Designing a minibinder against ribosomal protein bS6

The target is small ribosomal subunit protein bS6 from Chloroflexota.

Target sequence: MDQIRKYELVMAITPMSNEDEINSVLEKIESYINKNGGELTERDNWGIKRLSYPIQKSNEGNYVRTLFSLQASAVKELEVMLNLTEEVLLHMVSKV

Starting binder sequence: SEEIAEEIVQFIIENPDKEDAEDLAEEAFEMLLEEADSEEELEELYESVLDALKKKIKKIKKNRKKYFNIFNQIDILILKYRNSR

The two are predicted to dock like this:
């Protein structure tokens, strides 16, 4: 069994997403975390910020920061899942 | 200063084969922090770096998306720094 570690996820979500689409992304992330022995502990909306370089023709992203715990071995699949999620323009997962 | 901004741009451009854009972004951010004495100076230096890179990237045909992704990663690092306690 892997160690549970604390992580931070910062992601920029396309500003064209409505609230339901944003919530769907967050629910998918939380479900994955819970399934893999973790817990989402904090959610912090940073709001709309400019992107230094446009992504998918957007000059802005809606930034959401989360803190969570997760099995260390499960982090890579979380990052793959985020890469496959169209609404997520950018993400960065960091150890806390 | 403009000289420091160009050094940071040259560091980023000279590492086009690096597979991990996050590692390059972290190293570039450390260079920014080393040179800036305040949040205002950090933002001013970063804007200078962005301006210098945009000019050079117009001449580069390969890996343009990778270089821009590095800057978007630096955006995250600056936001984290700004919001840290």
């Amino acid at each position: 069994m892997d160690q549970i570690r604390k992580y931070e996820l910062v992601m920029a979500i396309t500003p064209m997403s409505n609230e339901d689409e944003i919530n769907s992304v967050l629910e998918k992330i939380e479900s994955y975390i819970n399934k893999n022995g973790g817990e989402l502990t904090e959610r912090d909306n940073w709001g709309i910020k400019r992107l230094s370089y446009p992504i998918q023709k957007s000059n802005e992203g809606n930034y959401v920061r989360t803190l969570f715990s997760l099995q260390a071995s499960a982090v890579k699949e979380l990052e793959v899942m985020l890469n496959l999620t169209e609404e997520v323009l950018l993400h960065m997962v960091s150890k806390v | 200063s403009e000289e420091i901004a160009e050094e940071i741009v040259q560091f980023i451009i000279e590492n086009p084969d690096k597979e991990d854009a996050e590692d390059l972004a972290e190293e570039a951010f450390e260079m920014l922090l080393e040179e800036a004495d305040s949040e205002e100076e950090l933002e001013e230096l970063y804007e200078s770096v962005l301006d210098a890179l945009k000019k050079k990237i117009k001449k580069i045909k390969k890996n343009r998306k990778k270089y821009f992704n590095i800057f978007n990663q630096i955006d995250i690092l600056i936001l984290k720094y700004r919001n840290s306690r």

All structures described here are predicted, and every judgement of binding is computed from them rather than measured.

The first mutant changes binder isoleucine 78 to arginine and asparagine 83 to methionine, both in helix 4. Ile78 has no stable contact with the target, while Asn83 rests against target Trp46. Under this variant, interaction with the target is predicted to be favoured, and it becomes the parent sequence. The binder shifts, Arg78 hydrogen-bonds to target Ser52, and binder Leu50 and Phe71 meet target Tyr53. Met83 keeps the tryptophan contact and plausibly suits an aromatic surface better than an amide does, although the two mutations cannot be credited separately.

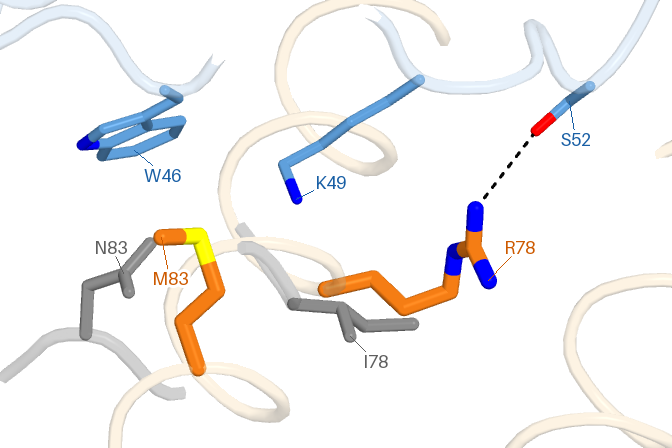
Asparagine 83 to methionine and isoleucine 78 to arginine beside target Trp46, Lys49 and Ser52, with old side chains in gray, new ones in orange and target residues in blue. Only one of the repeated predictions is pictured each time, with dashes for its possible hydrogen bonds; the description keeps to bonds found in a majority of the models.

The next mutant changes glutamate 22 to aspartate in helix 2 and isoleucine 76 to valine in helix 4. Glu22 touches target Ser94 and hydrogen-bonds to the Lys95 backbone, while Ile76 lies against target Val10, Leu90, His91 and Met92. The computed reading is a probable large loss in affinity. Val76 reaches only Val10 and Met92, and Asp22 sits near the like charge of target Glu79. Reduced packing and repulsion may both contribute.

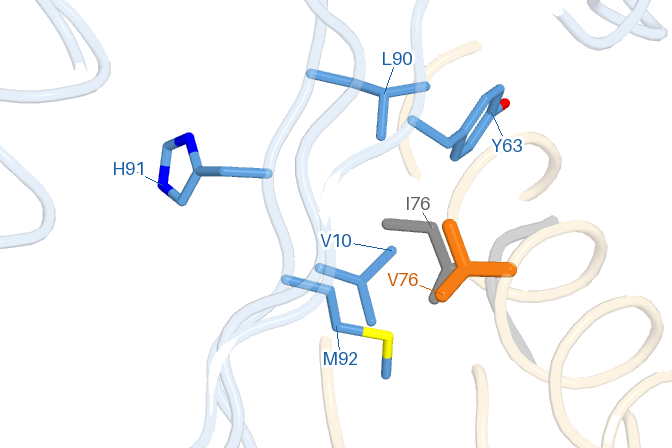
Isoleucine 76 to valine, with target Val10, Tyr63, Leu90, His91 and Met92.

Arginine 78 to isoleucine is paired with lysine 80 to isoleucine. In the parent, Arg78 bonds to target Ser52, and Lys80 forms a salt bridge with target Glu8 while leaning on Trp46. The model makes this pair a loser for binding, by a wide margin. Ile78 has no lasting partner, and Ile80 touches target Val10 instead. Because the starting design also has Ile78, the lost salt bridge is a reasonable suspect, though it is not tested alone.

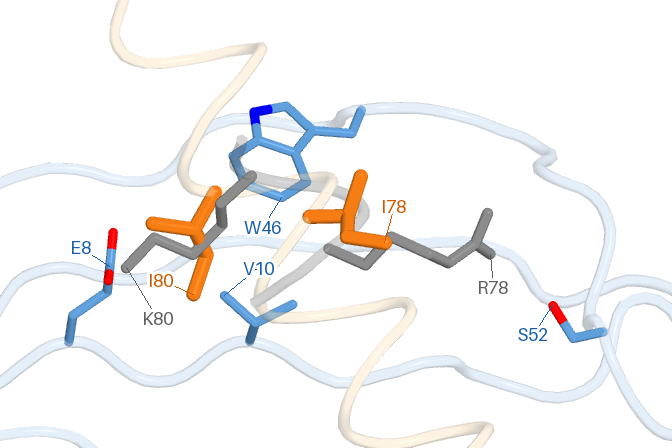
Lysine 80 to isoleucine and arginine 78 to isoleucine, with target Glu8, Val10, Trp46 and Ser52.

Arginine 64 to leucine alters a helix 4 residue that makes no consistent contact with the target. With this mutation, the predicted hold of the binder loosens sharply. Leu64 is likewise out of contact, and although binder Leu50 leaves target Tyr53, the contacts do not explain so large an effect.

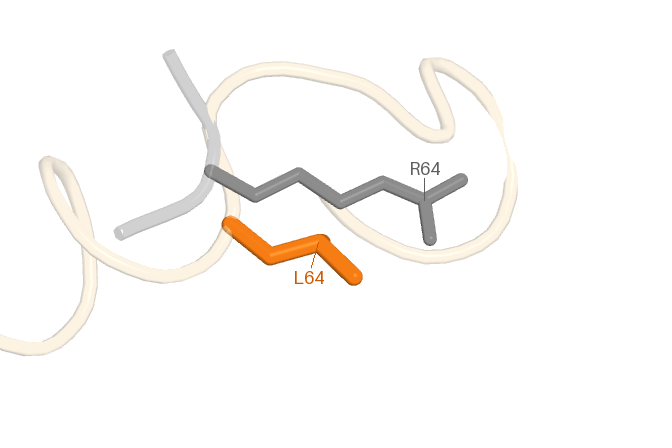
Arginine 64 to leucine, with no target residue near enough to be drawn.

Asparagine 72 to phenylalanine replaces a helix 4 residue that hydrogen-bonds to target Tyr53 and touches Leu90. Under this variant, interaction is predicted to be strongly disfavoured. The ring spreads across target Val10, Ala12, Tyr63, Leu90, His91 and Met92, but the binder moves, and its Leu50 and Phe71 part from target Tyr53. In this sequence, accommodating the ring may cost more at the target's Ser52–Tyr53 loop than the new packing returns.

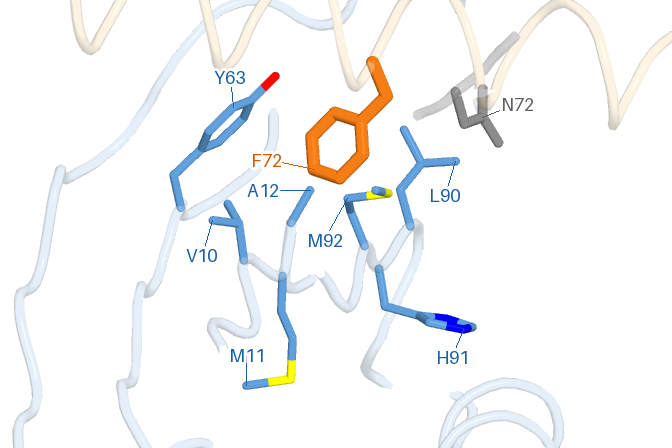
Asparagine 72 to phenylalanine, with target Val10, Ala12, Tyr63, Leu90, His91 and Met92.

Another mutant combines tyrosine 46 to lysine in helix 3 with phenylalanine 68 to leucine in helix 4. Tyr46 both touches and hydrogen-bonds to target Ser52, and Phe68 lies against target Tyr53. The prediction is a probable loss in affinity. Lys46 retains only the hydrogen bond and Leu68 still meets Tyr53, but binder Leu50 and Arg78 lose their contacts with the loop. Looser packing around that loop is a likely cause.

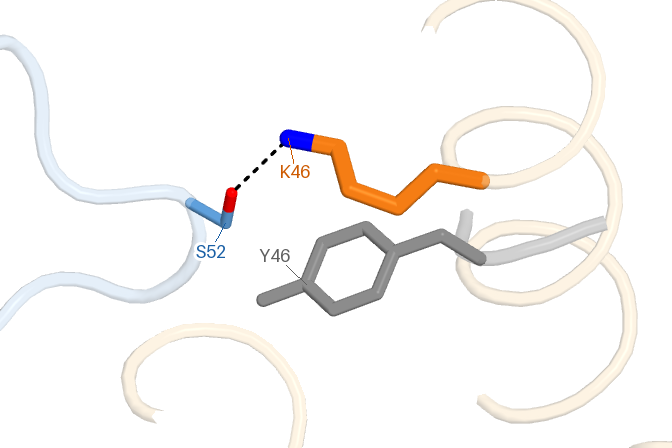
Tyrosine 46 to lysine, with target Ser52.

Isoleucine 76 to valine is now made alone, at the position that covers target Val10, Leu90, His91 and Met92. It emerges as a heavy loser for predicted binding. Valine again fails to reach Leu90 and His91, and contacts with target Tyr53 weaken. Removing a single methylene is thus sufficient without the mutation at position 22, probably because it leaves this largely hydrophobic surface underfilled.

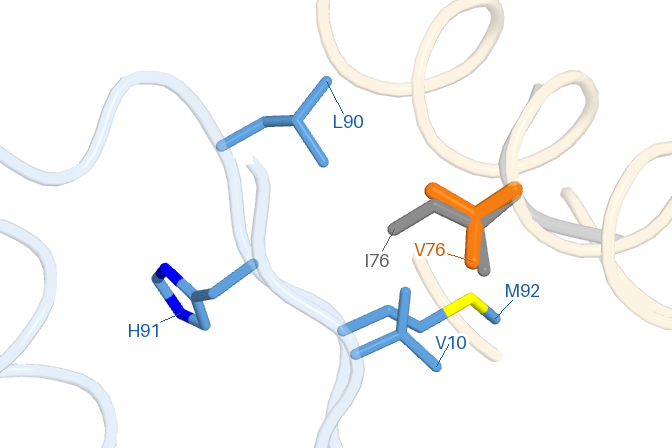
Isoleucine 76 to valine, with target Val10, Leu90, His91 and Met92.

Glutamine 73 to arginine lengthens a helix 4 side chain that rests on target Met92. The modelled hold on the target loosens greatly. Arg73 keeps that contact and adds a salt bridge to target Glu79 and a hydrogen bond to the Val93 backbone. However, binder Ile76 loses target His91, Leu77 loses Met92, and Leu50 loses Tyr53. The new polar bonds seem a poor exchange for this packing.

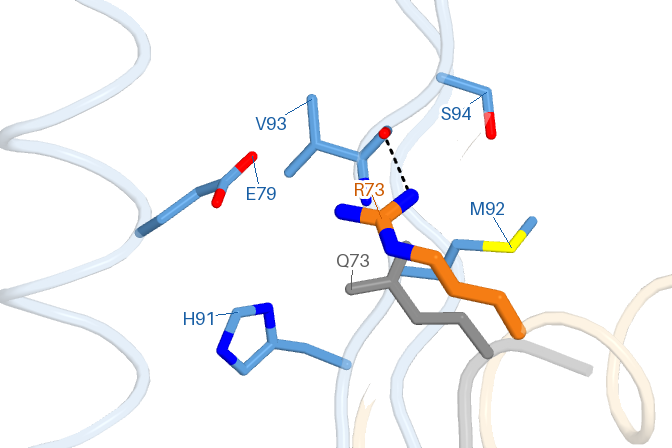
Glutamine 73 to arginine, with target Glu79, His91, Met92, Val93 and Ser94.

The following mutant changes glutamine 10 to asparagine, tyrosine 46 to tryptophan, phenylalanine 68 to isoleucine and asparagine 72 to phenylalanine. Gln10, in helix 1, has no regular target partner. Tyr46 contacts target Ser52, Phe68 and Asn72 contact target Tyr53, and Asn72 also touches Leu90. Under this variant, interaction is predicted to be favoured, and all four mutations pass into the parent sequence.

In the shifted complex, Phe72 covers the same patch as before and also reaches target Leu51. Ile68 meets target Tyr53 and Ile55, binder Trp46 keeps the Ser52 contacts, and Asn10 remains uninvolved. Binder Glu47 gains a salt bridge to target Arg50. Since Phe72 fared badly alone, its value evidently depends on the accompanying mutations, which may let the binder seat the ring while holding the loop.

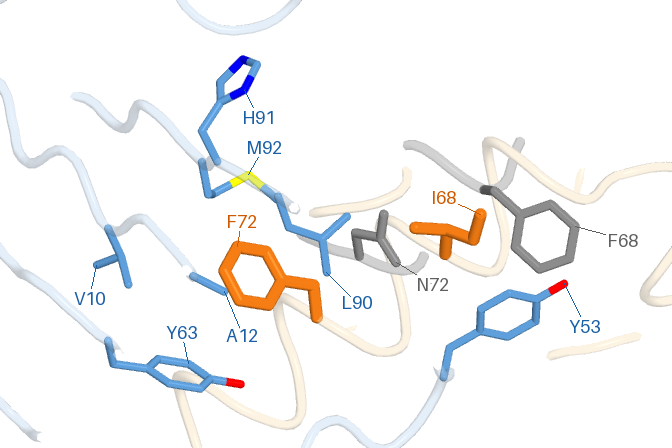
Asparagine 72 to phenylalanine and phenylalanine 68 to isoleucine, with target Val10, Ala12, Tyr53, Tyr63, Leu90, His91 and Met92.

Leucine 79 to isoleucine concerns a helix 4 residue set against target Trp46, Lys49 and Tyr63. The computed reading is probably no real difference in affinity, and the parent keeps leucine. Ile79 touches the same residues, suggesting that this site accepts either branching pattern in a hydrophobic side chain of this size.

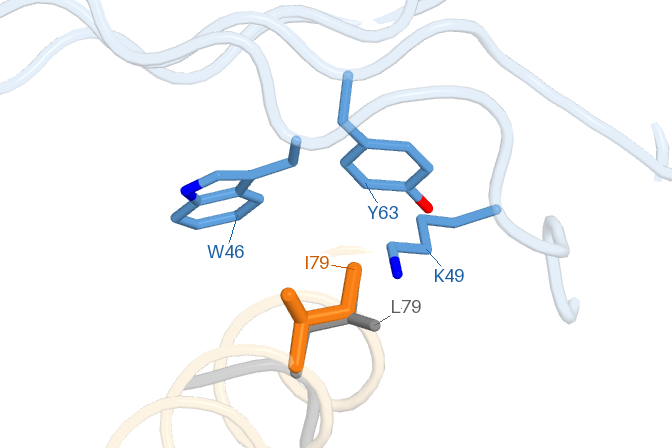
Leucine 79 to isoleucine, with target Trp46, Lys49 and Tyr63.

Glutamate 22 to proline, glutamate 47 to glutamine, aspartate 75 to glutamate and isoleucine 76 to leucine are made together. In the parent, Glu22 grazes target Ser94, Glu47 pairs with target Arg50, Asp75 hydrogen-bonds to the side chain and backbone of target Ser52, and Ile76 contacts target Val10, Trp46 and Met92. The combination is a pronounced loser for modelled binding. The binder docks differently, with Pro22 against target residues 50 to 52 and Leu76 against target Leu51, Ile55 and Leu90. Gln47 has no partner, and Glu75 only brushes Leu90. Proline may disturb helix 2, and the longer acid may misfit the loop, but neither effect is isolated.

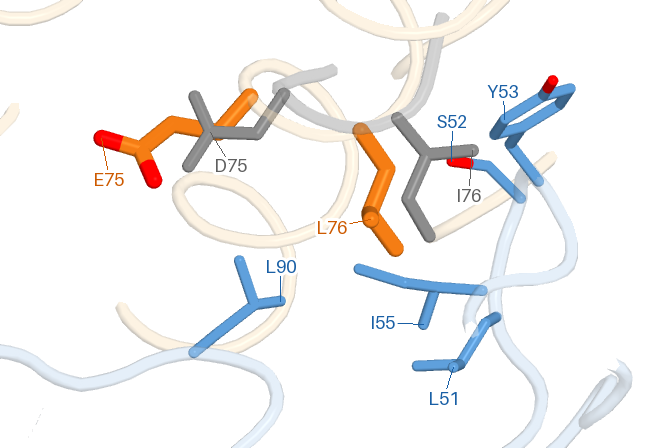
Isoleucine 76 to leucine and aspartate 75 to glutamate, with the old binder superposed on the new pose beside target Leu51, Ser52, Tyr53, Ile55 and Leu90.

A further mutant changes glutamate 47 to lysine, leucine 50 to isoleucine, leucine 79 to alanine and methionine 83 to alanine. Glu47 and Leu50, in helix 3, contact target Arg50 and Ser52 respectively. Leu79 and Met83 share target Trp46, with Leu79 also reaching Lys49 and Tyr63. The predicted hold on the target loosens. Ile50 keeps its contact, but Lys47 and Ala83 have none, and Ala79 falls short of Tyr63. Thinner cover around the target's tryptophan and the loss of any partner for its arginine may both matter.

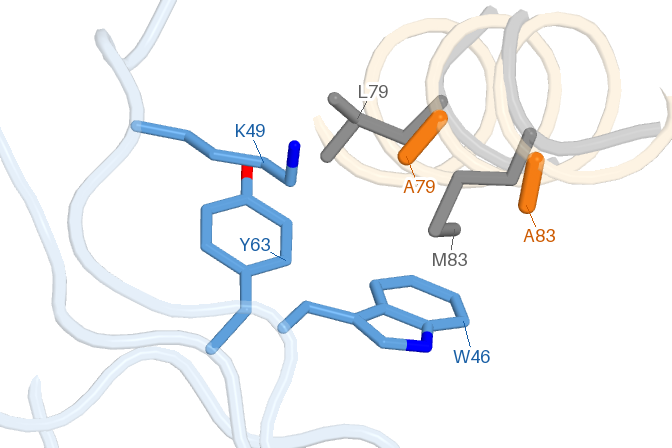
Leucine 79 to alanine and methionine 83 to alanine, with target Trp46, Lys49 and Tyr63.

Binder tryptophan 46 to asparagine is combined with leucine 79 to tyrosine. The tryptophan touches and bonds to target Ser52, while Leu79 contacts target Trp46, Lys49 and Tyr63. Under this variant, interaction is predicted to be disfavoured. Tyr79 preserves those contacts and adds a hydrogen bond to the backbone of target Arg50. Asn46 retains only its hydrogen bond, and binder Phe71 leaves target Tyr53. As with Lys46, reduced packing at the loop may be responsible, though the bulkier Tyr79 could contribute.

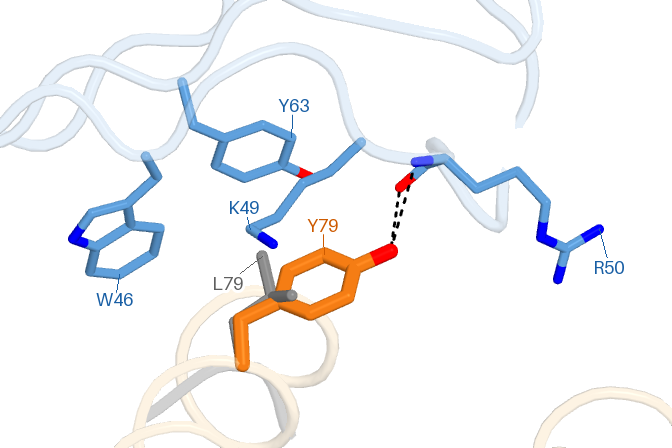
Leucine 79 to tyrosine, with target Trp46, Lys49, Arg50 and Tyr63.

The next mutant changes binder tryptophan 46 to phenylalanine, isoleucine 76 to threonine, arginine 78 to serine and lysine 80 to tyrosine. The tryptophan contacts target Ser52, which Arg78 now only skims. Ile76 covers target Val10, Trp46 and Met92, and Lys80 engages target Glu8 and Trp46. The prediction is a probable large loss in affinity. No reliable docking arrangement emerges, so new contacts cannot be assigned. A small polar residue at 76 and loss of the charge at 80 are plausible causes, in keeping with earlier mutants.

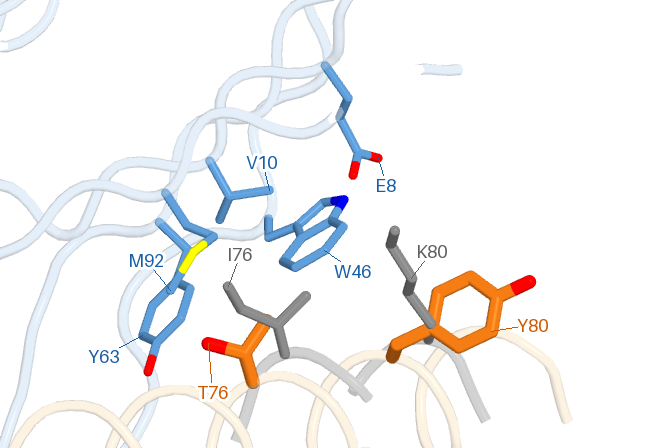
Isoleucine 76 to threonine and lysine 80 to tyrosine, superposed on the parent's pose beside target Glu8, Val10, Trp46, Tyr63 and Met92.

Glutamate 47 to tryptophan replaces the helix 3 residue that forms a salt bridge with target Arg50. It is a winner for predicted binding and enters the parent sequence. Trp47 lies against the arginine, possibly benefiting from the attraction between an aromatic ring and a cation. Binder Leu53 and Ile57 now reach target Tyr53, and Asp75 bonds to target Tyr63. These gains apparently outweigh the contacts lost between binder Trp46 and target Ser52, and between binder Ile68 and target Ile55.

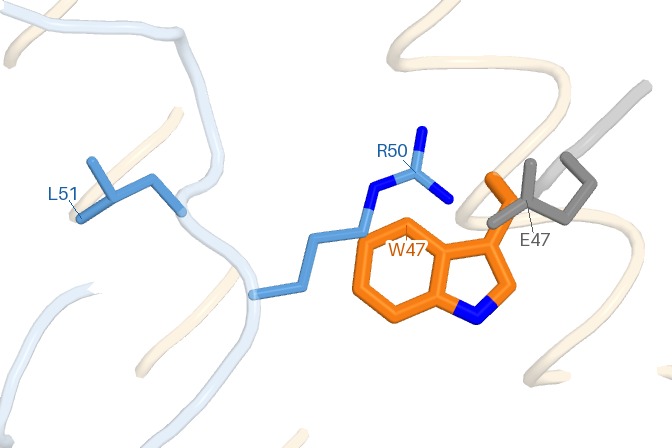
Glutamate 47 to tryptophan, with target Arg50 and Leu51.

Phenylalanine 72 to serine removes the ring spanning target Val10, Ala12, Tyr63, Leu90, His91 and Met92. The modelled hold on the target loosens markedly. Ser72 touches only Leu90, the binder shifts, and its Ile76 and Leu79 both leave target Trp46. Although a small polar residue served here in earlier parents, this sequence appears to rely on the ring to position helix 4.

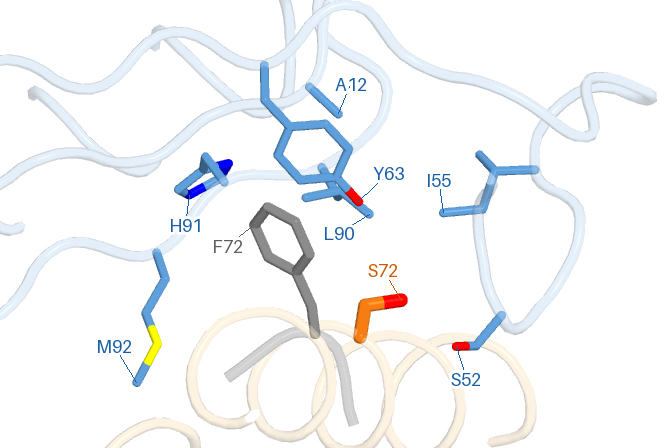
Phenylalanine 72 to serine, with target Ala12, Ser52, Ile55, Tyr63, Leu90, His91 and Met92.

The best design overall carries Asn10, Trp46, Trp47, Ile68, Phe72, Arg78 and Met83 in place of the starting residues. Its interface is modelled with confidence, and its predicted binding is far better than that of the starting design.

Final binder sequence: SEEIAEEIVNFIIENPDKEDAEDLAEEAFEMLLEEADSEEELEELWWSVLDALKKKIKKIKKNRKKYINIFFQIDILRLKYRMSR

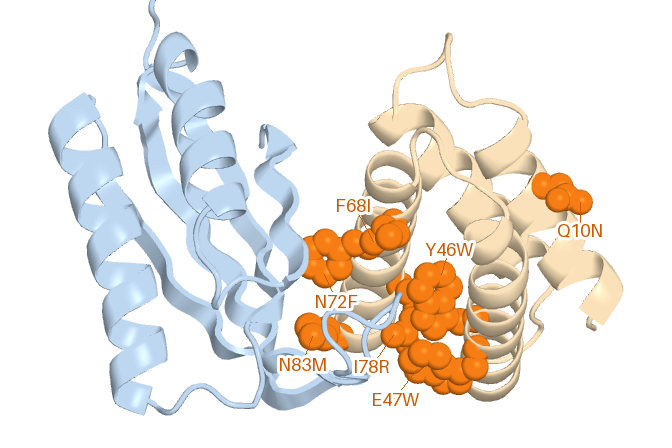
The whole final complex, with the target in pale blue, the binder in pale orange and side chains that differ from the start as orange spheres.

The predictions favour a binder that lays hydrophobic side chains from helix 4 across the target's strands. Phe72 and Ile76 cover the surface around target Val10 and Met92, although phenylalanine is favoured only in a suitable surrounding sequence. Leucine or isoleucine at 79, together with Met83, covers target Trp46, and Lys80 supplies a positive charge for target Glu8. At the target's loop, the preferred design places Asp75 and Leu50 against Ser52, and Leu53, Ile57 and Ile68 against Tyr53. An aromatic Trp47 and an acidic Asp51 from helix 3 meet target Arg50.

The predictions argue against shortening Ile76, removing the ring at 72 once the interface is arranged around it, or introducing arginine at 73 or leucine at 64. Less directly, since the evidence comes from combined mutations, they discourage replacing Lys80, trimming positions 79 and 83, or placing a non-aromatic polar residue at binder position 46. Added hydrogen bonds or salt bridges tend not to be favoured when packing elsewhere is lost with them.